# An antibody Fv against a Caudoviricetes GIY-YIG domain

The chemical problem at this site is its mixed character. Nonpolar and aromatic side chains on helices and strands lie close to acids, arginines and exposed backbone, so a binder has to cover greasy surface without stranding polar groups. The target is a GIY-YIG domain-containing protein from Caudoviricetes.

Target sequence: MDSDSNAGVYVLRLEHGKWYVGYSADLAHRLDRHTRGGGAAGWTRTHKVLEVYAVVRGVGKDYEREATLSLMRQCGWENVRGAGWCCEYLAHPPKALRS

Starting Fv: VH: EVKLHQSGAELVNPGASVKISCKAPGYNKFVLFIEWVKQRPGHGLEWIGEIPPFFGIINYNEKFKDKATFTADTSSNTAYMQLSSLTSDDSAVYYCAKIWNKYWGQGTTVTVSS VL: DIELTQSPSSMYASLGERVTITCKASQDVGNLLNWFQQKPGKSPKTLIYHLSILNDGVPSRFSGSGSGQDYSLIISSLEFEDMGIYYCLQALSKRFTFGGGTKLELK

The predicted pose of the binder on its target:
């Protein structure tokens, strides 16, 4: 019952005004790795995790995608990574931001 | 620095409703994520629920599902909790918190007169 | 719900003493266990989050540890300002739950 709530989407506030949105089927393990600096992707390696900003349990990768796009619209696409936009460098804003 | 500022103390009649505000200036207003907690003398702390960031279904503790209603105004970075059909059991200090961000509001005391 | 049982419920300790407060969970909560302090008439103050990470501004005499169902908050050398009530909190489940508190008083 409550064990199914360990999956979900998380939002990290990073150095330099950057953000990361991620999904995990095991939030406890994933958040521990991020807060200790282990298992970091290139983006969270370059911009250190300052805090876990939000956690939403019981949601999936569709939520991760829409949350990433929502945050990109509000904070600037250059400052946000997540879902399918994990590369440190993006040459162009994601086309999905246009809708 | 994040500071959570709650509305002032409330003295209310049984059966009435009360609405508590929690302002979170200094955070990204588009990711407003607030937990609510009840503390009664001698009864410890109880988690009431949370407003999800962005969108989605509000996560209520089932014990409070018919008592509390959460709303938010993202333009003013303010979360609200309304408590309905008040009884003496609802007399408590209520906190808003960002538990994942480790911050707590100063508390709002609600006293339900008998 | 995941139950958290704190012990002791209250205790007296002397300045400079090593203090250990325990929190037993009804199931393994991993690293999703926090500790906070509350002084009379004040709001809670988070000391430790994610099992063992000290919150900003928290003195290094505080530490947290644990695994499985058994978790501990340790104050290596008690200071006057450490009096208050200490709570554990689990954030593993959808419904967060709190320990009953441990009141720490100066001897």
């Amino acid at each position: 019952m409550d064990s199914d709530s360990n999956a979900g989407v998380y939002v990290l506030r990073l150095e330099h005004g950057k953000w990361y949105v991620g999904y995990s089927a095991d939030l406890a393990h994933r958040l521990d790795r991020h807060t200790r600096g282990g298992g970091a992707a290139g983006w969270t390696r370059t911009h250190k995790v300052l805090e876990v900003y939000a956690v939403v349990r019981g949601v999936g990768k569709d939520y991760e995608r829409e949350a990433t796009l929502s945050l990109m619209r509000q904070c600037g696409w250059e400052n946000v990574r997540g879902a399918g936009w994990c590369c440190e460098y993006l040459a162009h804003p994601p086309k999905a931001l246009r809708s | 620095e994040v500071k959570l500022h709650q509305s002032g103390a409330e003295l209310v009649n049984p059966g009435a409703s009360v609405k508590i505000s929690c302002k979170a200036p200094g955070y990204n207003k588009f990711v407003l994520f607030i937990e609510w907690v009840k503390q009664r003398p001698g009864h410890g702390l109880e988690w009431i629920g949370e407003i999800p960031p962005f969108f989605g279904i509000i996560n209520y503790n089932e014990k409070f599902k018919d008592k509390a209603t959460f709303t938010a105004d993202t333009s003013s970075n303010t979360a609200y909790m309304q408590l309905s059909s008040l009884t003496s059991d609802d007399s408590a200090v209520y906190y808003c918190a960002k538990i994942w961000n480790k911050y707590w509001g100063q508390g709002t005391t609600v006293t339900v007169s008998s | 719900d995941i139950e958290l049982t704190q012990s002791p419920s209250s205790m007296y300790a002397s300045l400079g003493e090593r203090v250990t407060i325990t929190c037993k969970a009804s199931q393994d909560v991993g690293n999703l266990l926090n500790w906070f302090q509350q002084k009379p008439g004040k709001s809670p103050k988070t000391l430790i989050y994610h099992l063992s990470i000290l919150n900003d501004g928290v003195p290094s005499r505080f530490s947290g540890s644990g695994s499985g169902q058994d978790y501990s908050l340790i104050i290596s050398s008690l200071e006057f300002e450490d009096m208050g009530i200490y709570y554990c909190l689990q954030a593993l489940s959808k419904r967060f739950t709190f320990g009953g508190g441990t009141k720490l008083e100066l001897k």

All structures are computed, and every verdict on binding comes from a predicted score for the interface, not a measurement. Numbering runs sequentially along each chain. Binder residues are marked VH or VL, and unmarked ones belong to the target. The starting Fv is the current lead until a candidate beats it.

## Candidate 1

With lysine in place of VH Phe30 and leucine in place of VH Phe54, the design is far inferior by the score. In CDR-H2, VH Phe54 lies against Val11, Ala67, Ser70 and Leu71, whereas leucine only grazes Ser70 and Gln74, probably too small to fill the space. The lysine, in CDR-H1, largely gives up packing on Gln74.

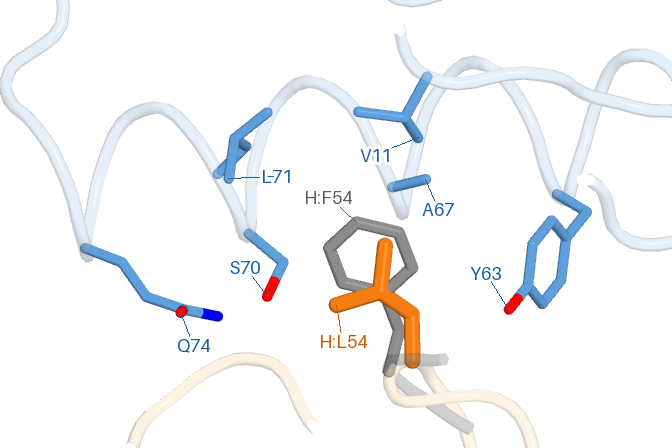
Leucine in place of VH Phe54 near Val11, Ala67 and Leu71, with the old side chain gray, the new orange and target residues blue. Each close-up shows one of several predicted models, with close polar atoms joined by dashes; some don't hold up in repeat predictions, and the text doesn't count them.

## Candidate 2

Leucine replaces VH Tyr27, phenylalanine VL Leu92 and tryptophan VL Phe96, and the result is inferior by the score. In CDR-L3, the phenylalanine adds contact with Asn6, but the tryptophan finds no steady partner. The leucine nearly leaves Tyr53, and VH Asn101 loses its hydrogen bonds, which may outweigh the gain.

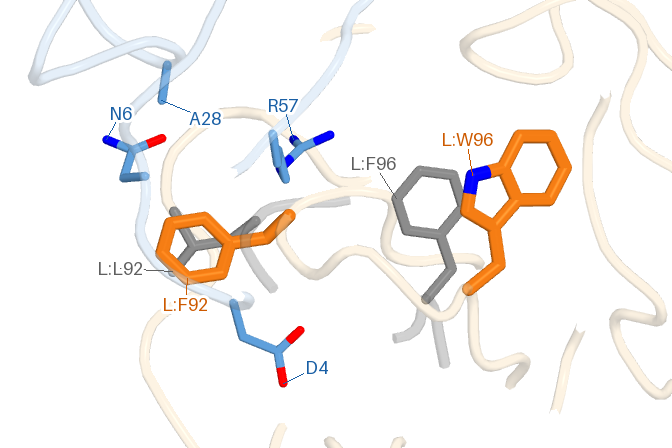
Phenylalanine in place of VL Leu92 and tryptophan in place of VL Phe96, with Asn6 and Arg57.

## Candidate 3

Leucine in place of VH Pro52, with proline in place of VL Ser93, is far inferior by the score. The originals hardly touch the target, and the variant cannot be placed confidently. Removing or adding proline may reshape CDR-H2 or CDR-L3.

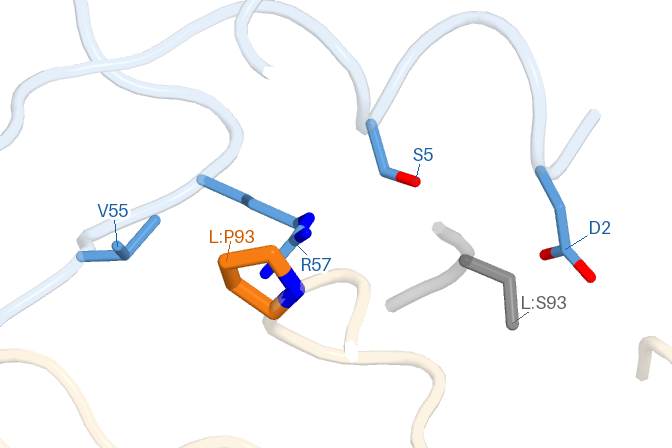
Proline in place of VL Ser93, overlaid on the earlier pose near Ser5 and Arg57.

## Candidate 4

Here tryptophan replaces VH Val31 and phenylalanine replaces VH Asn101; the score rates the pair far inferior. The tryptophan keeps Tyr53 and adds Trp19. In CDR-H3, however, the asparagine's hydrogen bonds to Glu51 and the Val52 backbone disappear. Phenylalanine cannot supply them and makes no lasting contact.

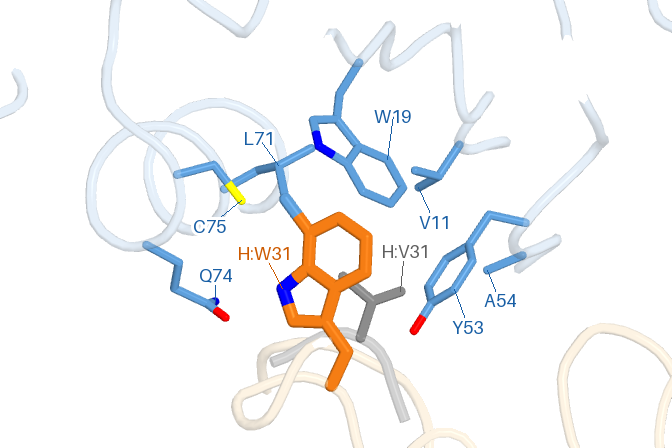
Tryptophan in place of VH Val31, beside Trp19 and Tyr53.

## Candidate 5

Valine in place of VH Phe55 and glutamine in place of VL Ser93 give a far inferior score. VH Phe55 covers Tyr63, Glu66 and Ala67 and hydrogen-bonds to Tyr63 through its backbone. Valine retains only the Tyr63 packing, the likelier problem, since the VL position stays peripheral.

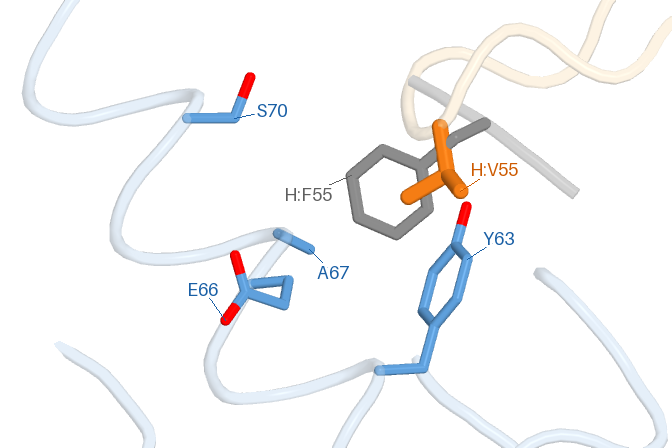
Valine in place of VH Phe55, with Tyr63, Glu66 and Ala67.

## Candidate 6

Glycine replaces VH Phe30, tyrosine VH Phe33 and methionine VL Leu32. By the score, this is inferior. The tyrosine adds a hydrogen bond to the Val55 backbone, and methionine still meets Ala28. Glycine all but abandons Gln74 and may also loosen CDR-H1.

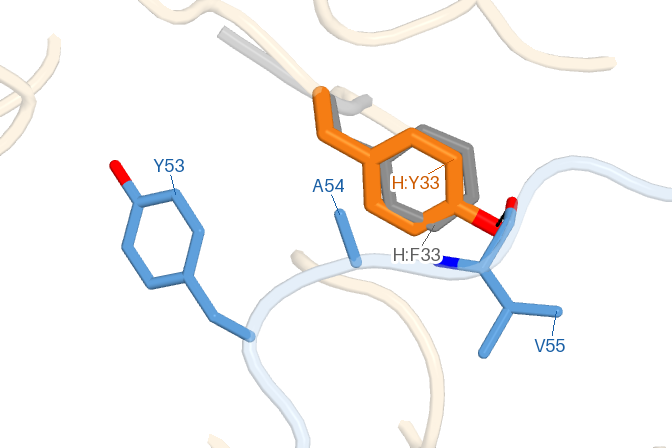
Tyrosine in place of VH Phe33, alongside Ala54 and Val55.

## Candidate 7

Putting glutamine in place of VH Phe54, leucine in place of VH Phe55 and aspartate in place of VL Ser93 proves far inferior by the score. No reliable pose emerges. Both CDR-H2 rings are gone, plausibly leaving too little to hold the helix around Ala67.

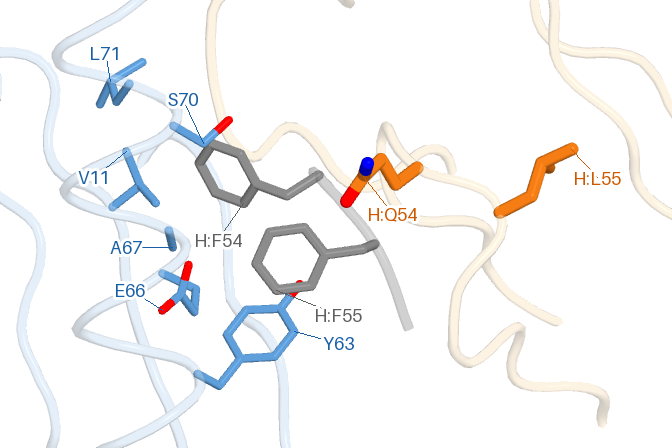
Glutamine and leucine in place of VH Phe54 and VH Phe55, overlaid on the earlier pose near Tyr63 and Ala67.

## Candidate 8

Tyrosine in place of VH Phe30 and tryptophan in place of VH Phe54 leave the score about level. Tyrosine holds Gln74. Tryptophan trades Leu71 for Tyr63 and a hydrogen bond to Ser70, while VH Phe55 loses Ala67 and its backbone bond. Gains and losses seem to cancel, and the current lead stays.

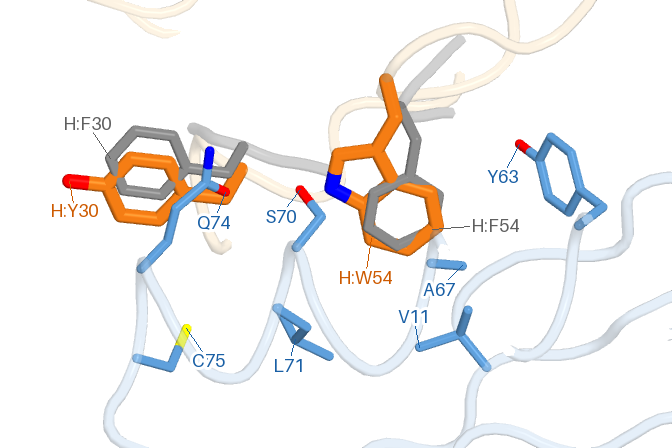
Tryptophan in place of VH Phe54 and tyrosine in place of VH Phe30, with Val11, Ser70 and Gln74.

## Candidate 9

Tyrosine in place of VH Phe30, now with phenylalanine in place of VL Leu92, is superior by the score and becomes the current lead. The Gln74 packing and the VL backbone bond to Arg57 persist as before, so the contacts do not explain the gain. Both swaps carry forward.

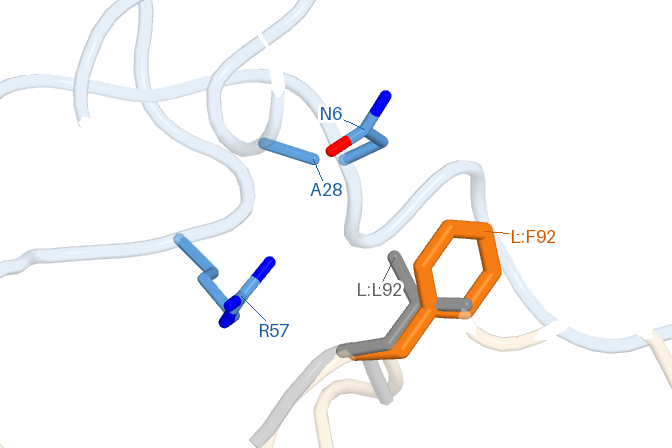
Phenylalanine in place of VL Leu92, near Asn6, Ala28 and Arg57.

## Candidate 10

Valine replaces VL Leu32 and asparagine replaces VL His50, for a far inferior score. The CDR-L1 leucine rests on Ala28, and the CDR-L2 histidine brushes Leu31, Thr35 and Arg36. The variant's position is uncertain; smaller side chains may fall short of this helix.

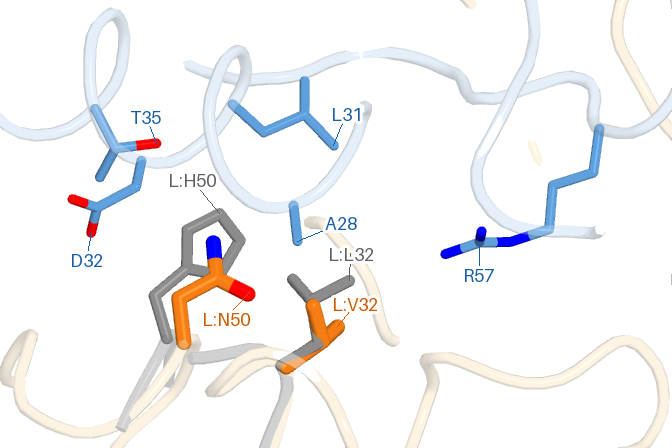
Asparagine in place of VL His50 and valine in place of VL Leu32, overlaid on the earlier pose near Ala28 and Thr35.

## Candidate 11

With glutamines in place of VH Trp100 and VH Asn101, and threonine in place of VL Arg95, the candidate is inferior by the score. The CDR-H3 tryptophan spans Leu31, Val52, Val55 and Arg57; its replacement reaches only Val55, the probable cost. VH Gln101 bonds to the backbone of Val52 and Tyr53, and neither residue at VL 95 engages steadily.

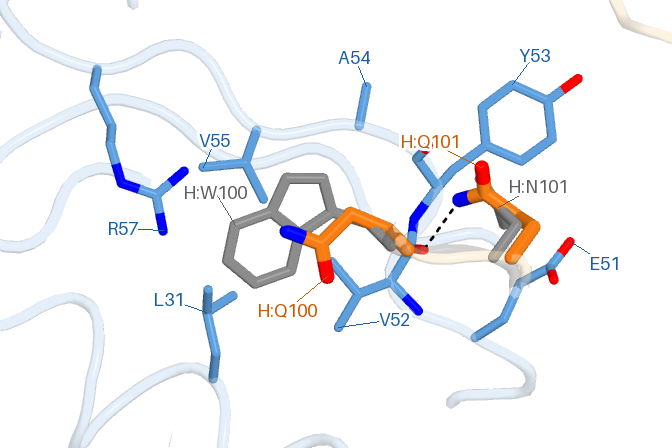
Glutamines in place of VH Trp100 and VH Asn101, with Leu31, Val52, Tyr53 and Val55.

## Candidate 12

Lysine in place of VL Ile53 and glutamine in place of VL Ala91 make a design far inferior by the score, with no dependable pose. The isoleucine sits against Thr35 and Arg36, where lysine might be repelled. Glutamine could crowd the alanine's backbone bond to Arg57.

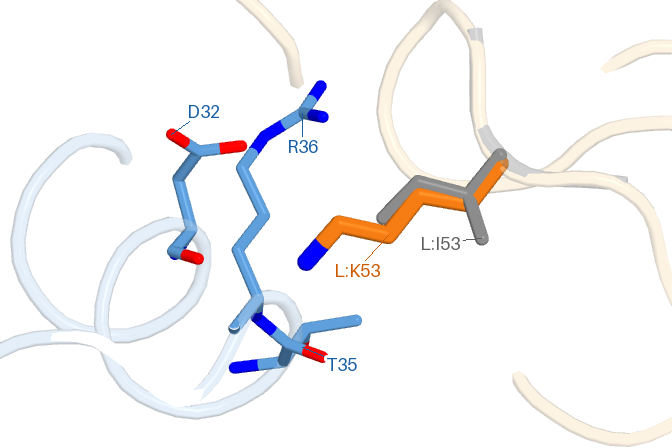
Lysine in place of VL Ile53, overlaid on the earlier pose near Thr35 and Arg36.

## Candidate 13

Tryptophan replaces VH Phe33 and arginine replaces VH Pro53. The score marks this far inferior. The originals together cover the strand from Ala54 to Val56. The variant has no well-defined placement, perhaps because this nonpolar stretch cannot take the extra bulk or charge.

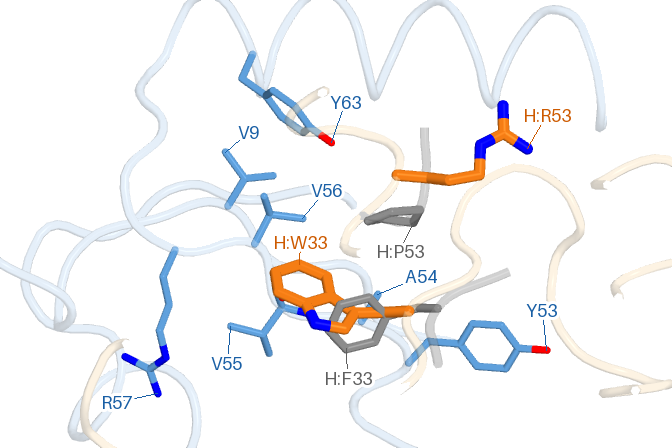
Tryptophan in place of VH Phe33 and arginine in place of VH Pro53, overlaid on the earlier pose near Ala54 and Val56.

## Candidate 14

Glycine in place of VH Pro53, with valine in place of VL Ile53, comes out far inferior by the score. Glycine loses Ala54 and Val56, and valine scarcely reaches Arg36. The pose shifts and VH Phe54 leaves Val11, suggesting that the proline helps position CDR-H2.

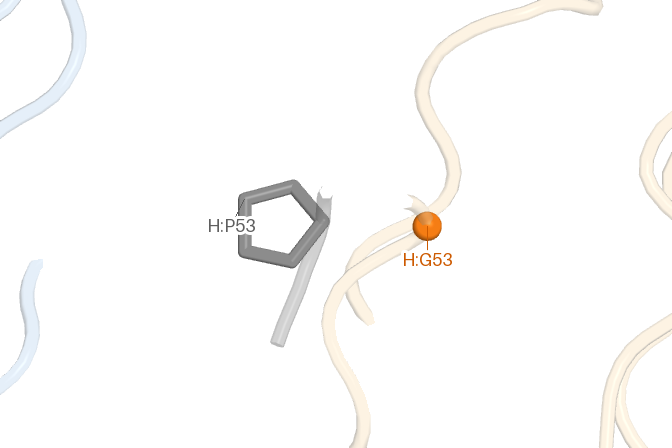
Glycine in place of VH Pro53, with the old binder superposed on the new pose.

## Candidate 15

Serine replaces VH Tyr30 and isoleucine replaces VL Ser93; by the score, the combination is far inferior. The new serine keeps Gln74 and even hydrogen-bonds to it, while isoleucine remains marginal. The cost may be indirect, as VH Asn28 lets go of Tyr53 and VH Asn101 loses its bond to Val52.

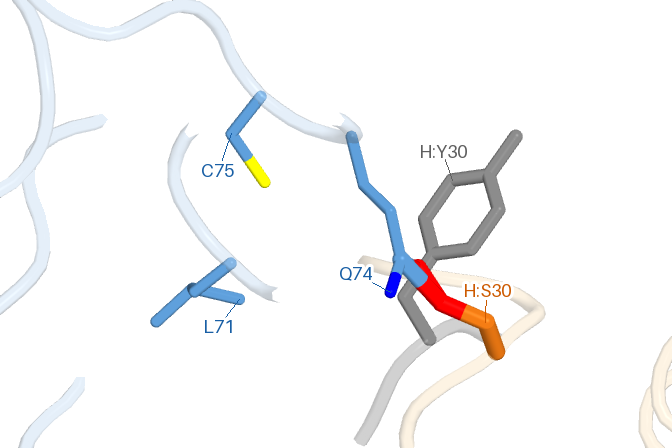
Serine in place of VH Tyr30, near Gln74 and Cys75.

## Candidate 16

Glutamine in place of VH Asn101, aspartate in place of VL Ser52 and tyrosine in place of VL Phe92 are together superior by the score, and all three enter the current lead. Aspartate turns a hydrogen bond with Arg36 into a salt bridge. Tyrosine adds packing on Asn6 and Ala28. Glutamine exchanges bonds to Glu51 and Val52 for one to the Tyr53 backbone, and packs against Glu51. A few contacts lapse elsewhere, including VL Asn31 with Asp32, and no single swap can be credited.

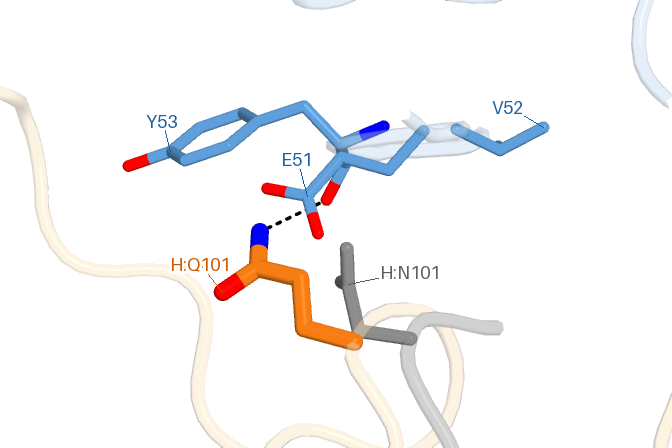
Glutamine in place of VH Asn101, with Glu51, Val52 and Tyr53.

## Candidate 17

Leucine in place of VH Lys29 and threonine in place of VL Leu51 yield a far inferior score. The originals only skim Gln74 and Arg36, respectively, and the replacements add nothing. VH Phe55 loses Ala67, but the contacts hardly explain so large a drop.

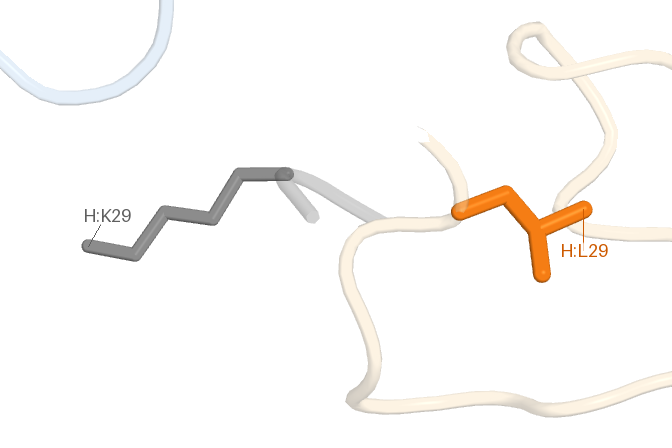
Leucine in place of VH Lys29, with the old binder superposed on the new pose.

## What this target wants

The best design is candidate 16, far superior to the start by the score and with a confidently predicted interface. It differs from the start by VH Tyr30, VH Gln101, VL Asp52 and VL Tyr92.

Final Fv: VH: EVKLHQSGAELVNPGASVKISCKAPGYNKYVLFIEWVKQRPGHGLEWIGEIPPFFGIINYNEKFKDKATFTADTSSNTAYMQLSSLTSDDSAVYYCAKIWQKYWGQGTTVTVSS VL: DIELTQSPSSMYASLGERVTITCKASQDVGNLLNWFQQKPGKSPKTLIYHLDILNDGVPSRFSGSGSGQDYSLIISSLEFEDMGIYYCLQAYSKRFTFGGGTKLELK

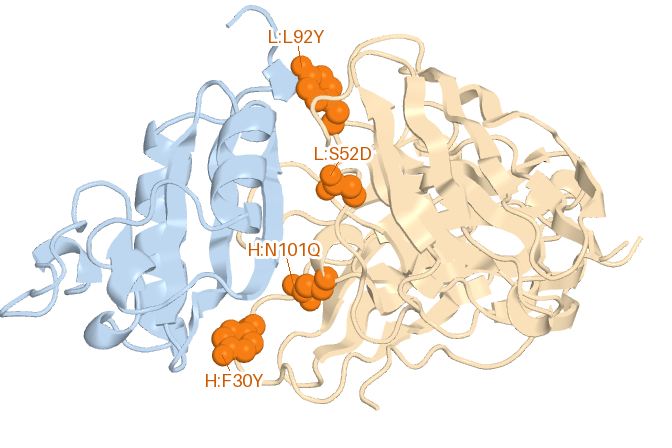
The final complex, with the target pale blue, the binder pale orange and side chains that differ from the start as orange spheres.

The predictions favor an aromatic core: rings at VH 54 and VH 55 against Val11 and the helix from Tyr63 to Leu71, and VH Trp100 over Leu31, Val52 and Val55. VH Phe33 and VH Pro53 cover the strand around Ala54, and an aromatic at VH 30 suits the edge by Gln74 and Cys75.

Around that core, they favor an amide at VH 101 for the strand backbone, an acid at VL 52 facing Arg36, and an aromatic at VL 92 with the backbone bonds to Arg57 intact. VL Leu32, VL His50 and VL Ile53 line the helix from Ala28 to Arg36.

The modelled results argue against shrinking the core rings, removing the CDR-H2 prolines, or placing positive charge near Arg36 or the Ala54 strand. Since every candidate combines swaps, these preferences remain inferences.